# Changing a nanobody against a Prochlorococcus nuclease

The starting design is a 118-residue nanobody, modelled with all three of its CDR loops against a patch of strands and loops on a nuclease from Prochlorococcus. Every structure and binding outcome here is computed, and nothing has been measured.

Target sequence: MNKFFTKILILLASLFWFHSGVDAAEILQVTSSSVLLIGDHNRTYTVKLACTEITPDLEEESLKWLKKQLPRHTKVNLKPKGSVNGVLVAKVIPFDSEIDITEKYINEGLATNKC

Starting nanobody: ELQLVESGGGLVQAGGSLTVSCAASGFTDGTYYEGWSRQAPGKERELVAYITSSGSTDYEDTVKGRFTISRDNAKNTLYLQMNSLKPEDTAMYYCARLIYNDGFYEYWGQGTQVTVSG

Predicted structure:
């Protein structure tokens, strides 16, 4: 049931409340140490981490670490900073920790802040 | 076509206040956020304040508590009230809009200069 045109007429169910209002971006895939595939409503798009510089020597280690931090279906808040070549650049803040993933990266010694 | 026209810039003393305005016209479907970016000489453009399509606002840390973004939907006008201005706030201020249409693309106008002296 993806239409609510019958809500006034036939079947008014509290079920509409639990699936209607809370739209959160979620992790579908960590594709690199700084690039994520995001599900957001009915859209899928790429997000690049804002203000995050990872040394090329640390790419593989950082990717493994980031996959552990952001498993598939992790809910995140996206704070946009702009875009580059059609790709959203944003800060990514998991709901469960409420800590910007870049701050965790820096604390691990895997990245520096580059804003 | 989307058109953004900024106004209200000028010279102001440190500690002073200034409001910049942005009149928008044209196509706005797919707006993810609208806001204000600034670019100081020799620096990259940075987004300093925005309103999302859901009405949420956010600010860059260096302006939080001093700047207030607001929107008048009847006039299709976006405002940035800037208080407690510092010389570091000197920049060209651009009205910015991020639109999703098979990718995220940012649009902005020609900008309005804000210069903070002292």
């Amino acid at each position: 049931m993806n239409k609510f045109f019958t809500k006034i007429l036939i079947l008014l169910a509290s079920l509409f409340w639990f699936h209607s209002g809370v739209d959160a971006a979620e992790i579908l895939q960590v594709t690199s140490s700084s690039v994520l595939l995001i599900g957001d409503h009915n859209r899928t798009y790429t997000v690049k981490l804002a203000c995050t510089e990872i040394t090329p020597d640390l790419e593989e280690e950082s990717l493994k670490w980031l996959k552990k931090q952001l498993p598939r279906h992790t809910k995140v808040n996206l704070k946009p900073k702009g875009s580059v070549n059609g790709v959203l650049v944003a800060k990514v803040i998991p709901f469960d920790s409420e800590i910007d993933i870049t701050e965790k990266y820096i604390n691990e010694g895997l990245a520096t802040n580059k804003c | 076509e989307l058109q953004l026209v900024e106004s209200g810039g000028g010279l102001v003393q440190a500690g002073g206040s200034l409001t910049v305005s942005c009149a928008a016209s044209g196509f706005t479907d797919g707006t993810y956020y609208e806001g204000w970016s600034r670019q100081a000489p020799g620096k990259e453009r940075e987004l300093v304040a925005y309103i999302t399509s859901s009405g949420s606002t956010d600010y860059e840390d260096t302006v939080k508590g001093r700047f207030t973004i607001s929107r008048d939907n009847a006039k299709n006008t976006l405002y940035l009230q800037m208080n407690s201005l510092k010389p570091e706030d000197t920049a060209m201020y651009y009205c910015a809009r991020l639109i999703y249409n098979d990718g995220f693309y940012e649009y902005w106008g020609q900008g309005t200069q804000v210069t903070v002296s002292g």

Residues are numbered sequentially along each chain, with no antibody scheme. The nanobody's Tyr32, Tyr33 and Tyr50 gather around target Pro80, and Tyr32 also touches target Leu88. Binder Asp58 and Glu60 form salt bridges with target Lys79 and Lys81, respectively. In CDR3, Tyr100 rests against target Arg43 and Tyr105 against target Gly86. Binder Phe104 lies on the target's Tyr45 and Leu88, while its backbone hydrogen-bonds to Ser83 and Gly86.

Each candidate is compared with its parent sequence, the best design so far.

1. Problem: What happens to binding with tyrosine in place of Phe104 and histidine in place of Tyr105? Solution: It is predicted to get much weaker, so the parent stays. These CDR3 neighbours ordinarily cover target Tyr45, Leu88 and Gly86, but the candidate cannot be placed reliably on the nuclease. Added polarity may suit this largely nonpolar patch poorly, though neither change can be blamed alone.

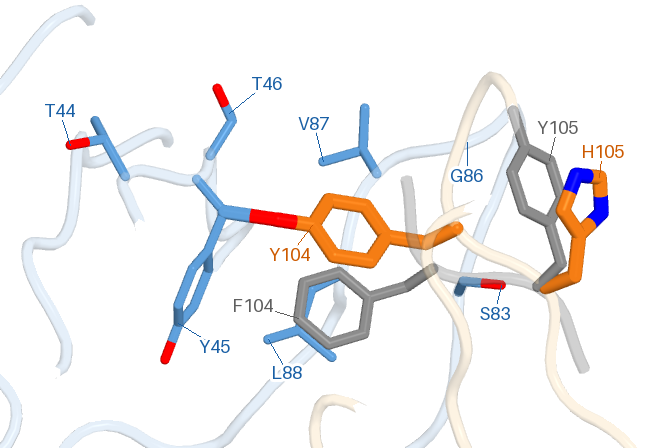
Tyrosine in place of Phe104 and histidine in place of Tyr105, with old side chains gray, new ones orange, and target residues including Tyr45, Gly86 and Leu88 blue. Throughout, dashed lines are the polar contacts of just the one model drawn; some don't hold up in repeat predictions, and the text doesn't count them.

2. Problem: Does tryptophan in place of Tyr100, with arginine in place of Phe104, improve, impair or maintain binding? Solution: It greatly impairs predicted binding, and both changes are dropped. No convincing complex emerges. Arginine brings a charge to where a nonpolar ring meets target Tyr45 and Leu88, and tryptophan needs extra room beside target Arg43. Either could be the trouble.

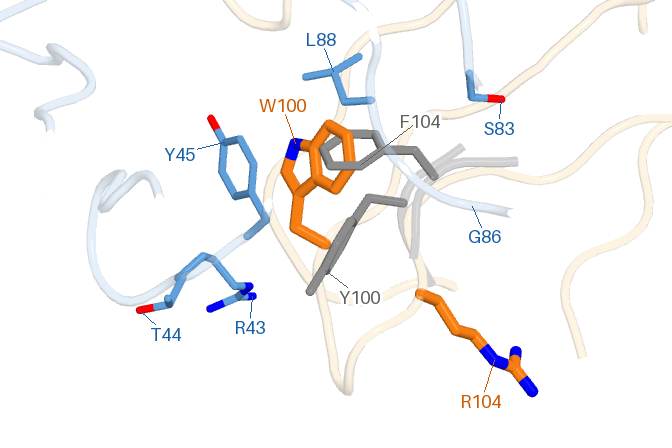
Tryptophan in place of Tyr100 and arginine in place of Phe104, near target Arg43, Tyr45 and Leu88.

3. Problem: Is tyrosine in place of Gly30 a gain-of-affinity change? Solution: No, predicted affinity is about the same, and the parent stays. Glycine at this CDR1 position has no consistent contact with the target, whereas tyrosine reaches target Arg43. Aromatic rings often sit well against arginine, but this contact alone brings no clear benefit.

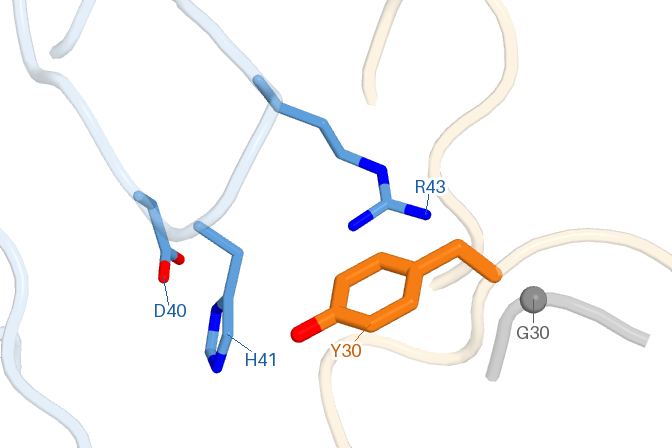
Tyrosine in place of Gly30, with target Asp40, His41 and Arg43.

4. Problem: What is the call on tyrosine in place of Gly30 plus arginine in place of Ser56: keep, cut or indifferent? Solution: Keep; modelled binding improves, and both enter the parent sequence. Tyr30 again meets target Arg43. In CDR2, where Ser56 has no lasting contact, the longer arginine donates a hydrogen bond to the backbone of target Leu78. Since Tyr30 alone is neutral, arginine seems to make the difference, by itself or in partnership with it.

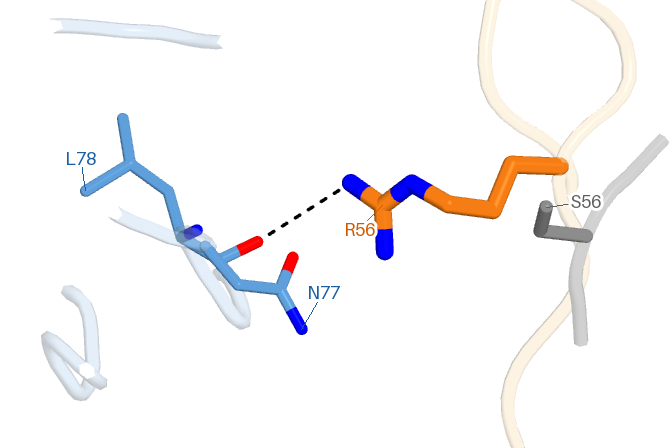
Arginine in place of Ser56, beside target Asn77 and Leu78.

5. Problem: Does asparagine in place of Glu106 undermine what the parent sequence does well? Solution: No, it builds on it, with better predicted binding, and is carried forward. The CDR3 glutamate only grazes target Gly82 and Ser83, while asparagine hydrogen-bonds to both the backbone and side chain of Ser83. An amide can donate as well as accept hydrogen bonds, which may explain the fit. Elsewhere, binder Ser54 gains a hydrogen bond to target Asp23, and binder Leu98 settles against target Gly82.

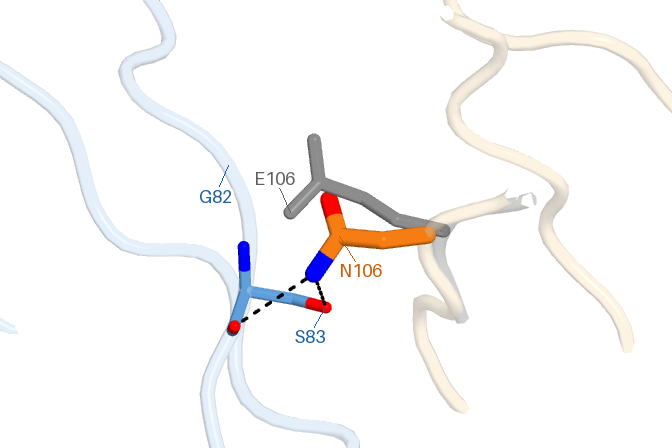
Asparagine in place of Glu106, next to target Gly82 and Ser83.

6. Problem: What happens if we go with tyrosine in place of Leu98? Solution: Predicted binding falls sharply, so leucine stays. This CDR3 leucine touches target Gly82, and the larger ring reaches Pro80 and Leu88 as well. However, binder Tyr32 leaves those two residues for target Asp40 and Arg43, and binder Ser54 loses its bond to Asp23. The new ring appears to win its contacts by displacing a neighbour.

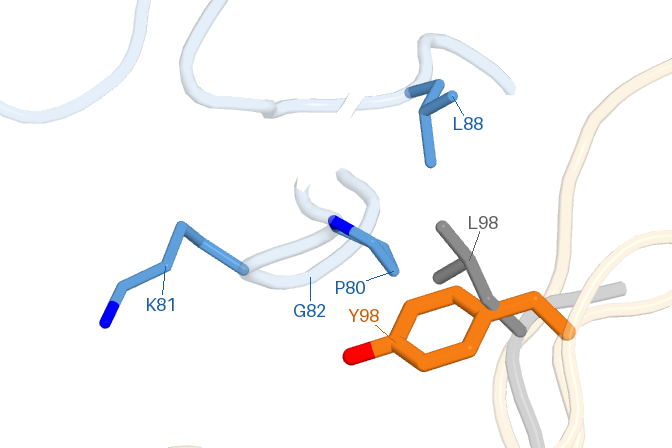
Tyrosine in place of Leu98, with the old binder laid onto the new pose near target Pro80, Gly82 and Leu88.

7. Problem: Is proline in place of Tyr50 likely to improve, impair or maintain binding? Solution: It is expected to impair it, and the parent stands. The CDR2 tyrosine leans on target Pro80, but proline makes no stable contact there. The binder also loses the Asp58 salt bridge to target Lys79 and the Ser54 bond to target Asp23. Proline constrains the backbone and lacks an amide hydrogen, so it may disturb the surrounding CDR2 too.

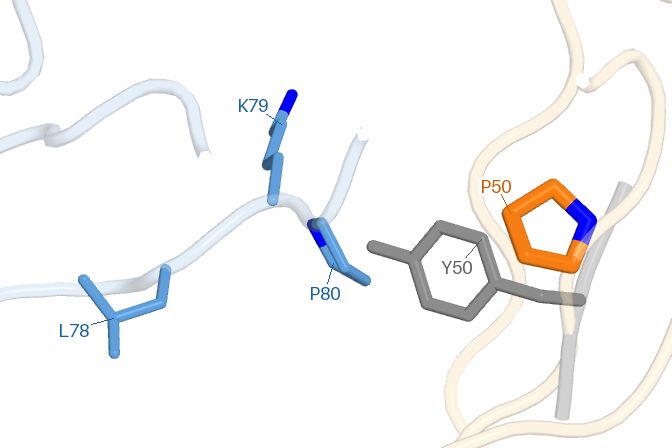
Proline in place of Tyr50, with target Leu78, Lys79 and Pro80.

8. Problem: Does leucine in place of Tyr32 bring a gain in affinity? Solution: No, it greatly reduces predicted affinity in this parent and is set aside. Both side chains reach from CDR1 to target Pro80 and Leu88. Leucine is smaller and has no hydroxyl, but the contacts do not explain the drop.

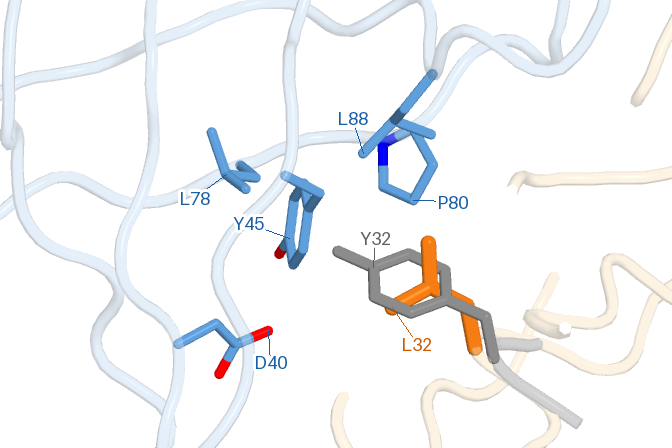
Leucine in place of Tyr32, among target Tyr45, Pro80 and Leu88.

9. Problem: Keep, cut or indifferent on phenylalanine in place of Tyr33 with tryptophan in place of Leu98? Solution: Cut; computed binding worsens. In CDR1, Phe33 keeps target Pro80 and adds Leu78 and Leu88, while Trp98 spreads from target Gly82 onto Pro80 and Lys81. Binder Tyr30 also picks up target His41. Against that, binder Tyr32 moves from Pro80 and Leu88 to target Asp40, and binder Arg56 loses its bond to Leu78. The rearrangement seems to cost more than the new packing returns.

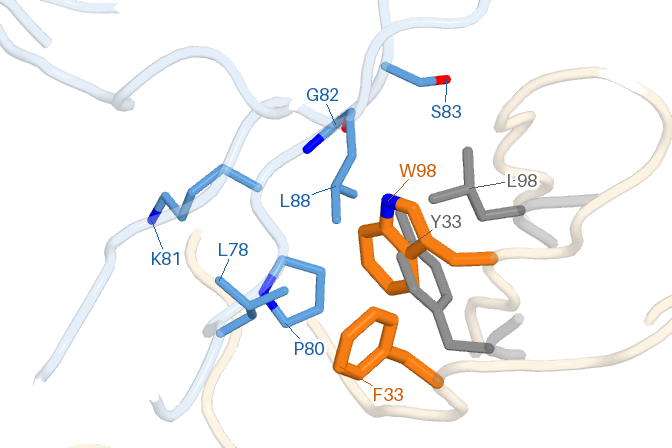
Phenylalanine in place of Tyr33 and tryptophan in place of Leu98, around target Leu78, Pro80, Gly82 and Leu88.

10. Problem: Does tryptophan in place of Leu98, on its own, undermine the parent sequence? Solution: Yes, predicted binding weakens, and leucine is retained. Beyond leucine's contact with target Gly82, tryptophan touches Pro80 and Lys81 and hydrogen-bonds to the Gly82 backbone. Yet binder Tyr32 again leaves Pro80 and Leu88, and binder Arg56 lets go of target Leu78. Both large rings at position 98 shift Tyr32, which suggests crowding.

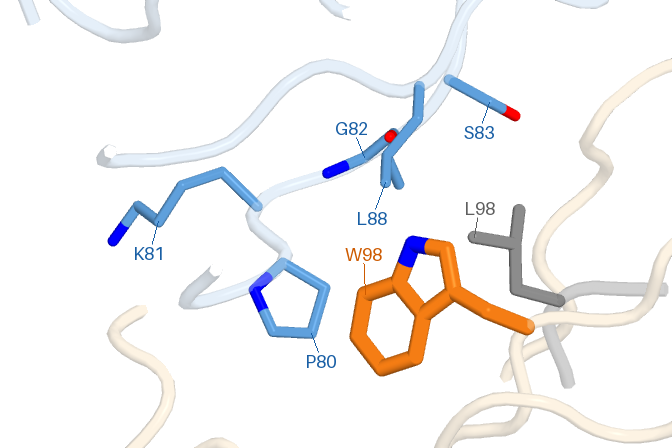
Tryptophan in place of Leu98, beside target Pro80, Lys81 and Gly82.

11. Problem: What happens to binding with only phenylalanine in place of Tyr33? Solution: It is predicted to get far weaker, so tyrosine stays. The change removes just a hydroxyl, and either ring touches target Pro80, leaving the loss unexplained by contacts. The penalty is larger than when Trp98 accompanies it, so these effects do not simply add.

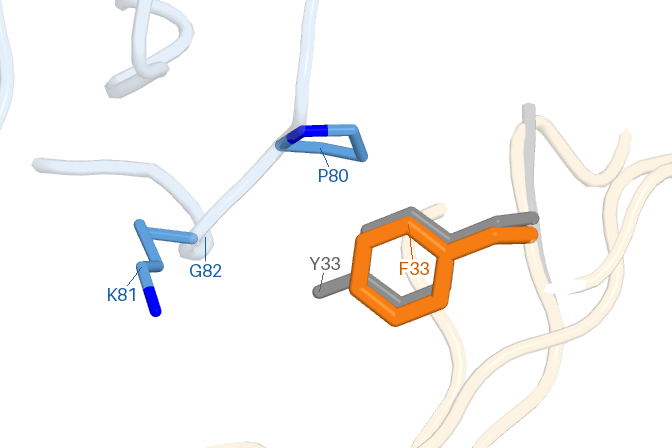
Phenylalanine in place of Tyr33, with target Pro80, Lys81 and Gly82.

12. Problem: Would proline in place of Tyr50, plus leucine in place of Phe104, improve, impair or maintain binding? Solution: The prediction is severe impairment, and the parent stays. The original rings cover target Pro80 from CDR2 and target Tyr45 and Leu88 from CDR3. With both replaced, there is no dependable pose to inspect. Proline is already unfavorable alone, so this says little about leucine by itself.

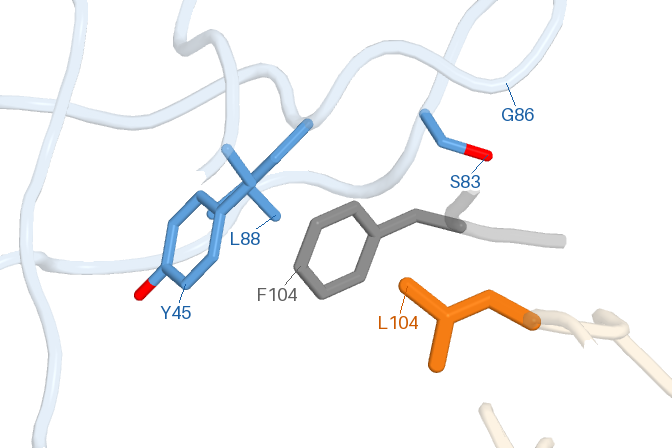
Leucine in place of Phe104, with the candidate laid onto the earlier design's pose near target Tyr45, Gly86 and Leu88.

13. Problem: Do valine in place of Asp58 and leucine in place of Asn106 raise affinity? Solution: No, predicted affinity drops steeply, and neither is kept. The candidate's position on the target is uncertain. In the parent, Asp58 in CDR2 pairs with target Lys79, and Asn106 in CDR3 hydrogen-bonds to target Ser83. Hydrocarbon side chains can do neither job, a plausible reason for the loss, though their shares cannot be separated.

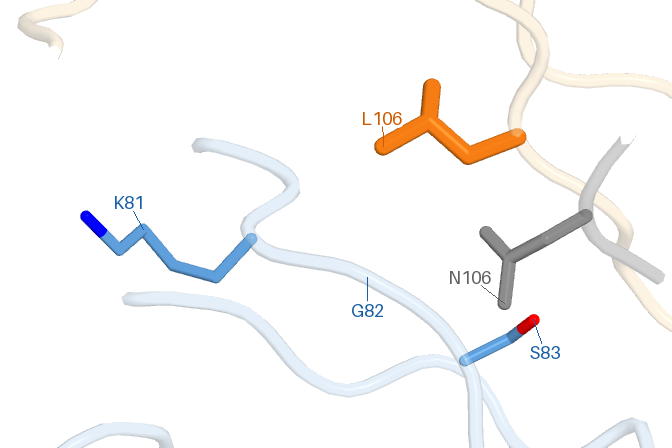
Leucine in place of Asn106, near target Lys81, Gly82 and Ser83.

14. Problem: What is the call on serine in place of Arg56 with leucine in place of Phe104? Solution: Cut; modelled binding is much worse. Serine is probably too short to keep arginine's bond to the target's Leu78 backbone, and leucine replaces the ring lying on target Tyr45 and Leu88. No trustworthy complex is predicted, so the role of each remains unclear.

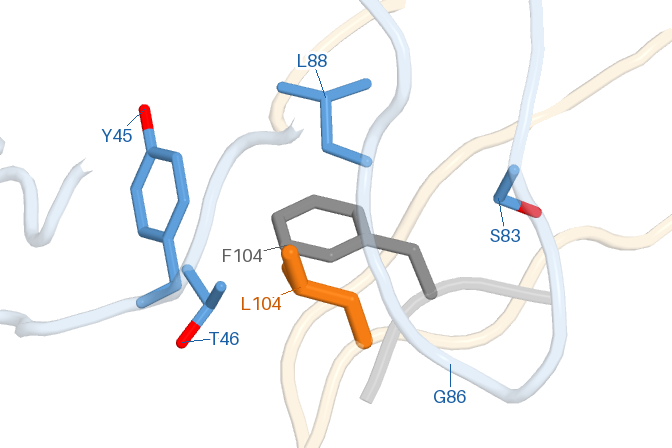
Leucine in place of Phe104, with target Tyr45, Ser83, Gly86 and Leu88.

15. Problem: Does leucine in place of both Tyr32 and Phe104 undermine the parent sequence? Solution: No, predicted binding improves, and this becomes the new parent. Position 32 switches from target Pro80 and Leu88 to Tyr45. Leu104 nestles against target Tyr45, Gly86 and Leu88, without the old backbone hydrogen bonds. Binder Tyr30 gains a hydrogen bond to target Arg43, framework Leu47 meets target Pro80, and binder Leu98 slides from target Gly82 to Ser83. Binder Tyr105 loses Gly86, and Asn106 loses its bond to the Ser83 backbone. Leu32 alone is strongly unfavorable in the same parent, so the two smaller side chains may let the interface reseat together. Leu104 has not been tried alone.

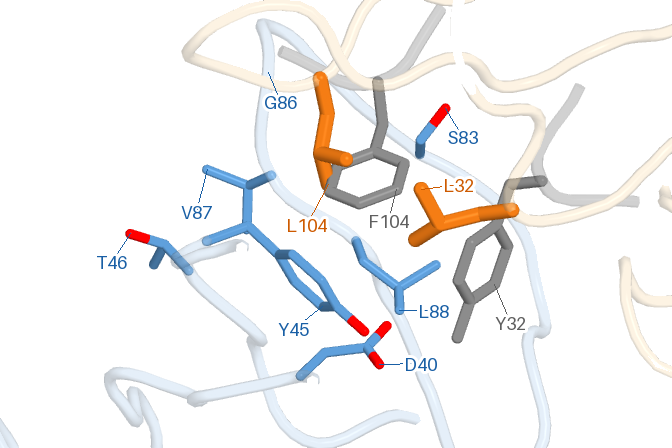
Leucine in place of both Tyr32 and Phe104, around target Tyr45, Ser83, Gly86 and Leu88.

16. Problem: What happens with phenylalanine in place of Tyr33 and proline in place of Tyr50? Solution: Computed binding gets much weaker, and the parent holds. Both positions still touch target Pro80, and Phe33 adds target Leu78 and Leu88, but binder Tyr30 loses its hydrogen bond to target Arg43. That hardly accounts for so large a fall, although each change is also unfavorable alone in the previous parent.

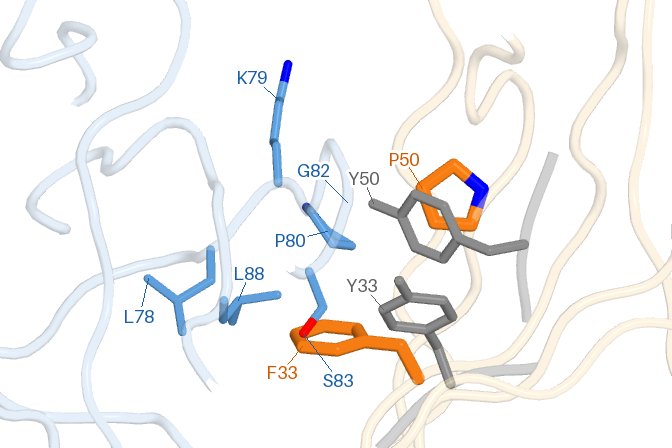
Phenylalanine in place of Tyr33 and proline in place of Tyr50, near target Leu78, Pro80 and Leu88.

17. Problem: Does glutamine in place of Tyr100 improve, impair or maintain binding? Solution: It is predicted to impair it badly, so tyrosine stays. In this parent, the CDR3 tyrosine lies against target Arg43 and Tyr45 and hydrogen-bonds to the Thr44 backbone. With glutamine, no reliable pose is found. Glutamine can form hydrogen bonds but has no broad, flat ring, which may be what this surface needs.

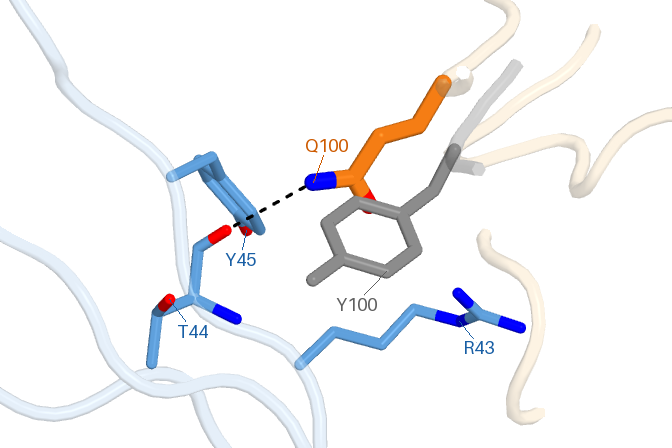
Glutamine in place of Tyr100, with target Arg43, Thr44 and Tyr45.

The best design overall is candidate 15, which carries Tyr30, Leu32, Arg56, Leu104 and Asn106. It is predicted to bind far better than the starting design, with a confidently modelled interface.

Final nanobody: ELQLVESGGGLVQAGGSLTVSCAASGFTDYTLYEGWSRQAPGKERELVAYITSSGRTDYEDTVKGRFTISRDNAKNTLYLQMNSLKPEDTAMYYCARLIYNDGLYNYWGQGTQVTVSG

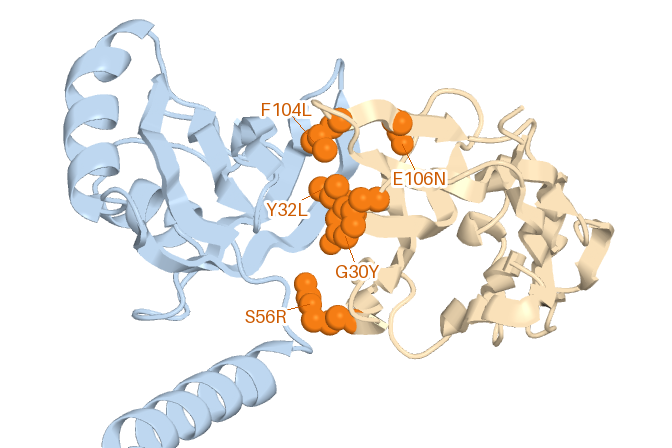
The whole final complex, with the target pale blue, the binder pale orange, and side chains that differ from the start as orange spheres.

For this target, the predictions favor a binder that covers three neighbouring patches. Around target Arg43 they favor tyrosines at binder positions 30 and 100, which both pack and hydrogen-bond, with the stronger evidence for Tyr100. Around target Pro80 they favor binder Tyr33 and Tyr50, supported by Leu47 and by an acidic Glu60 opposite target Lys81. At target Tyr45 and Leu88 they favor compact nonpolar side chains, with binder Leu32 and Leu104 introduced together. Binder Arg56 and Asn106 are also favored, although the hydrogen bonds they make on arrival are not evident in the final complex.

The predictions argue against large rings at binder position 98, proline at 50, phenylalanine at 33, glutamine at 100, and leucine at 32 without its partner at 104. More tentatively, since these come only from paired changes, they disfavor a more polar side chain at 104 and nonpolar ones at 58 and 106. Across this surface, they favor side chains that fit with their neighbours over those that merely touch more of the target.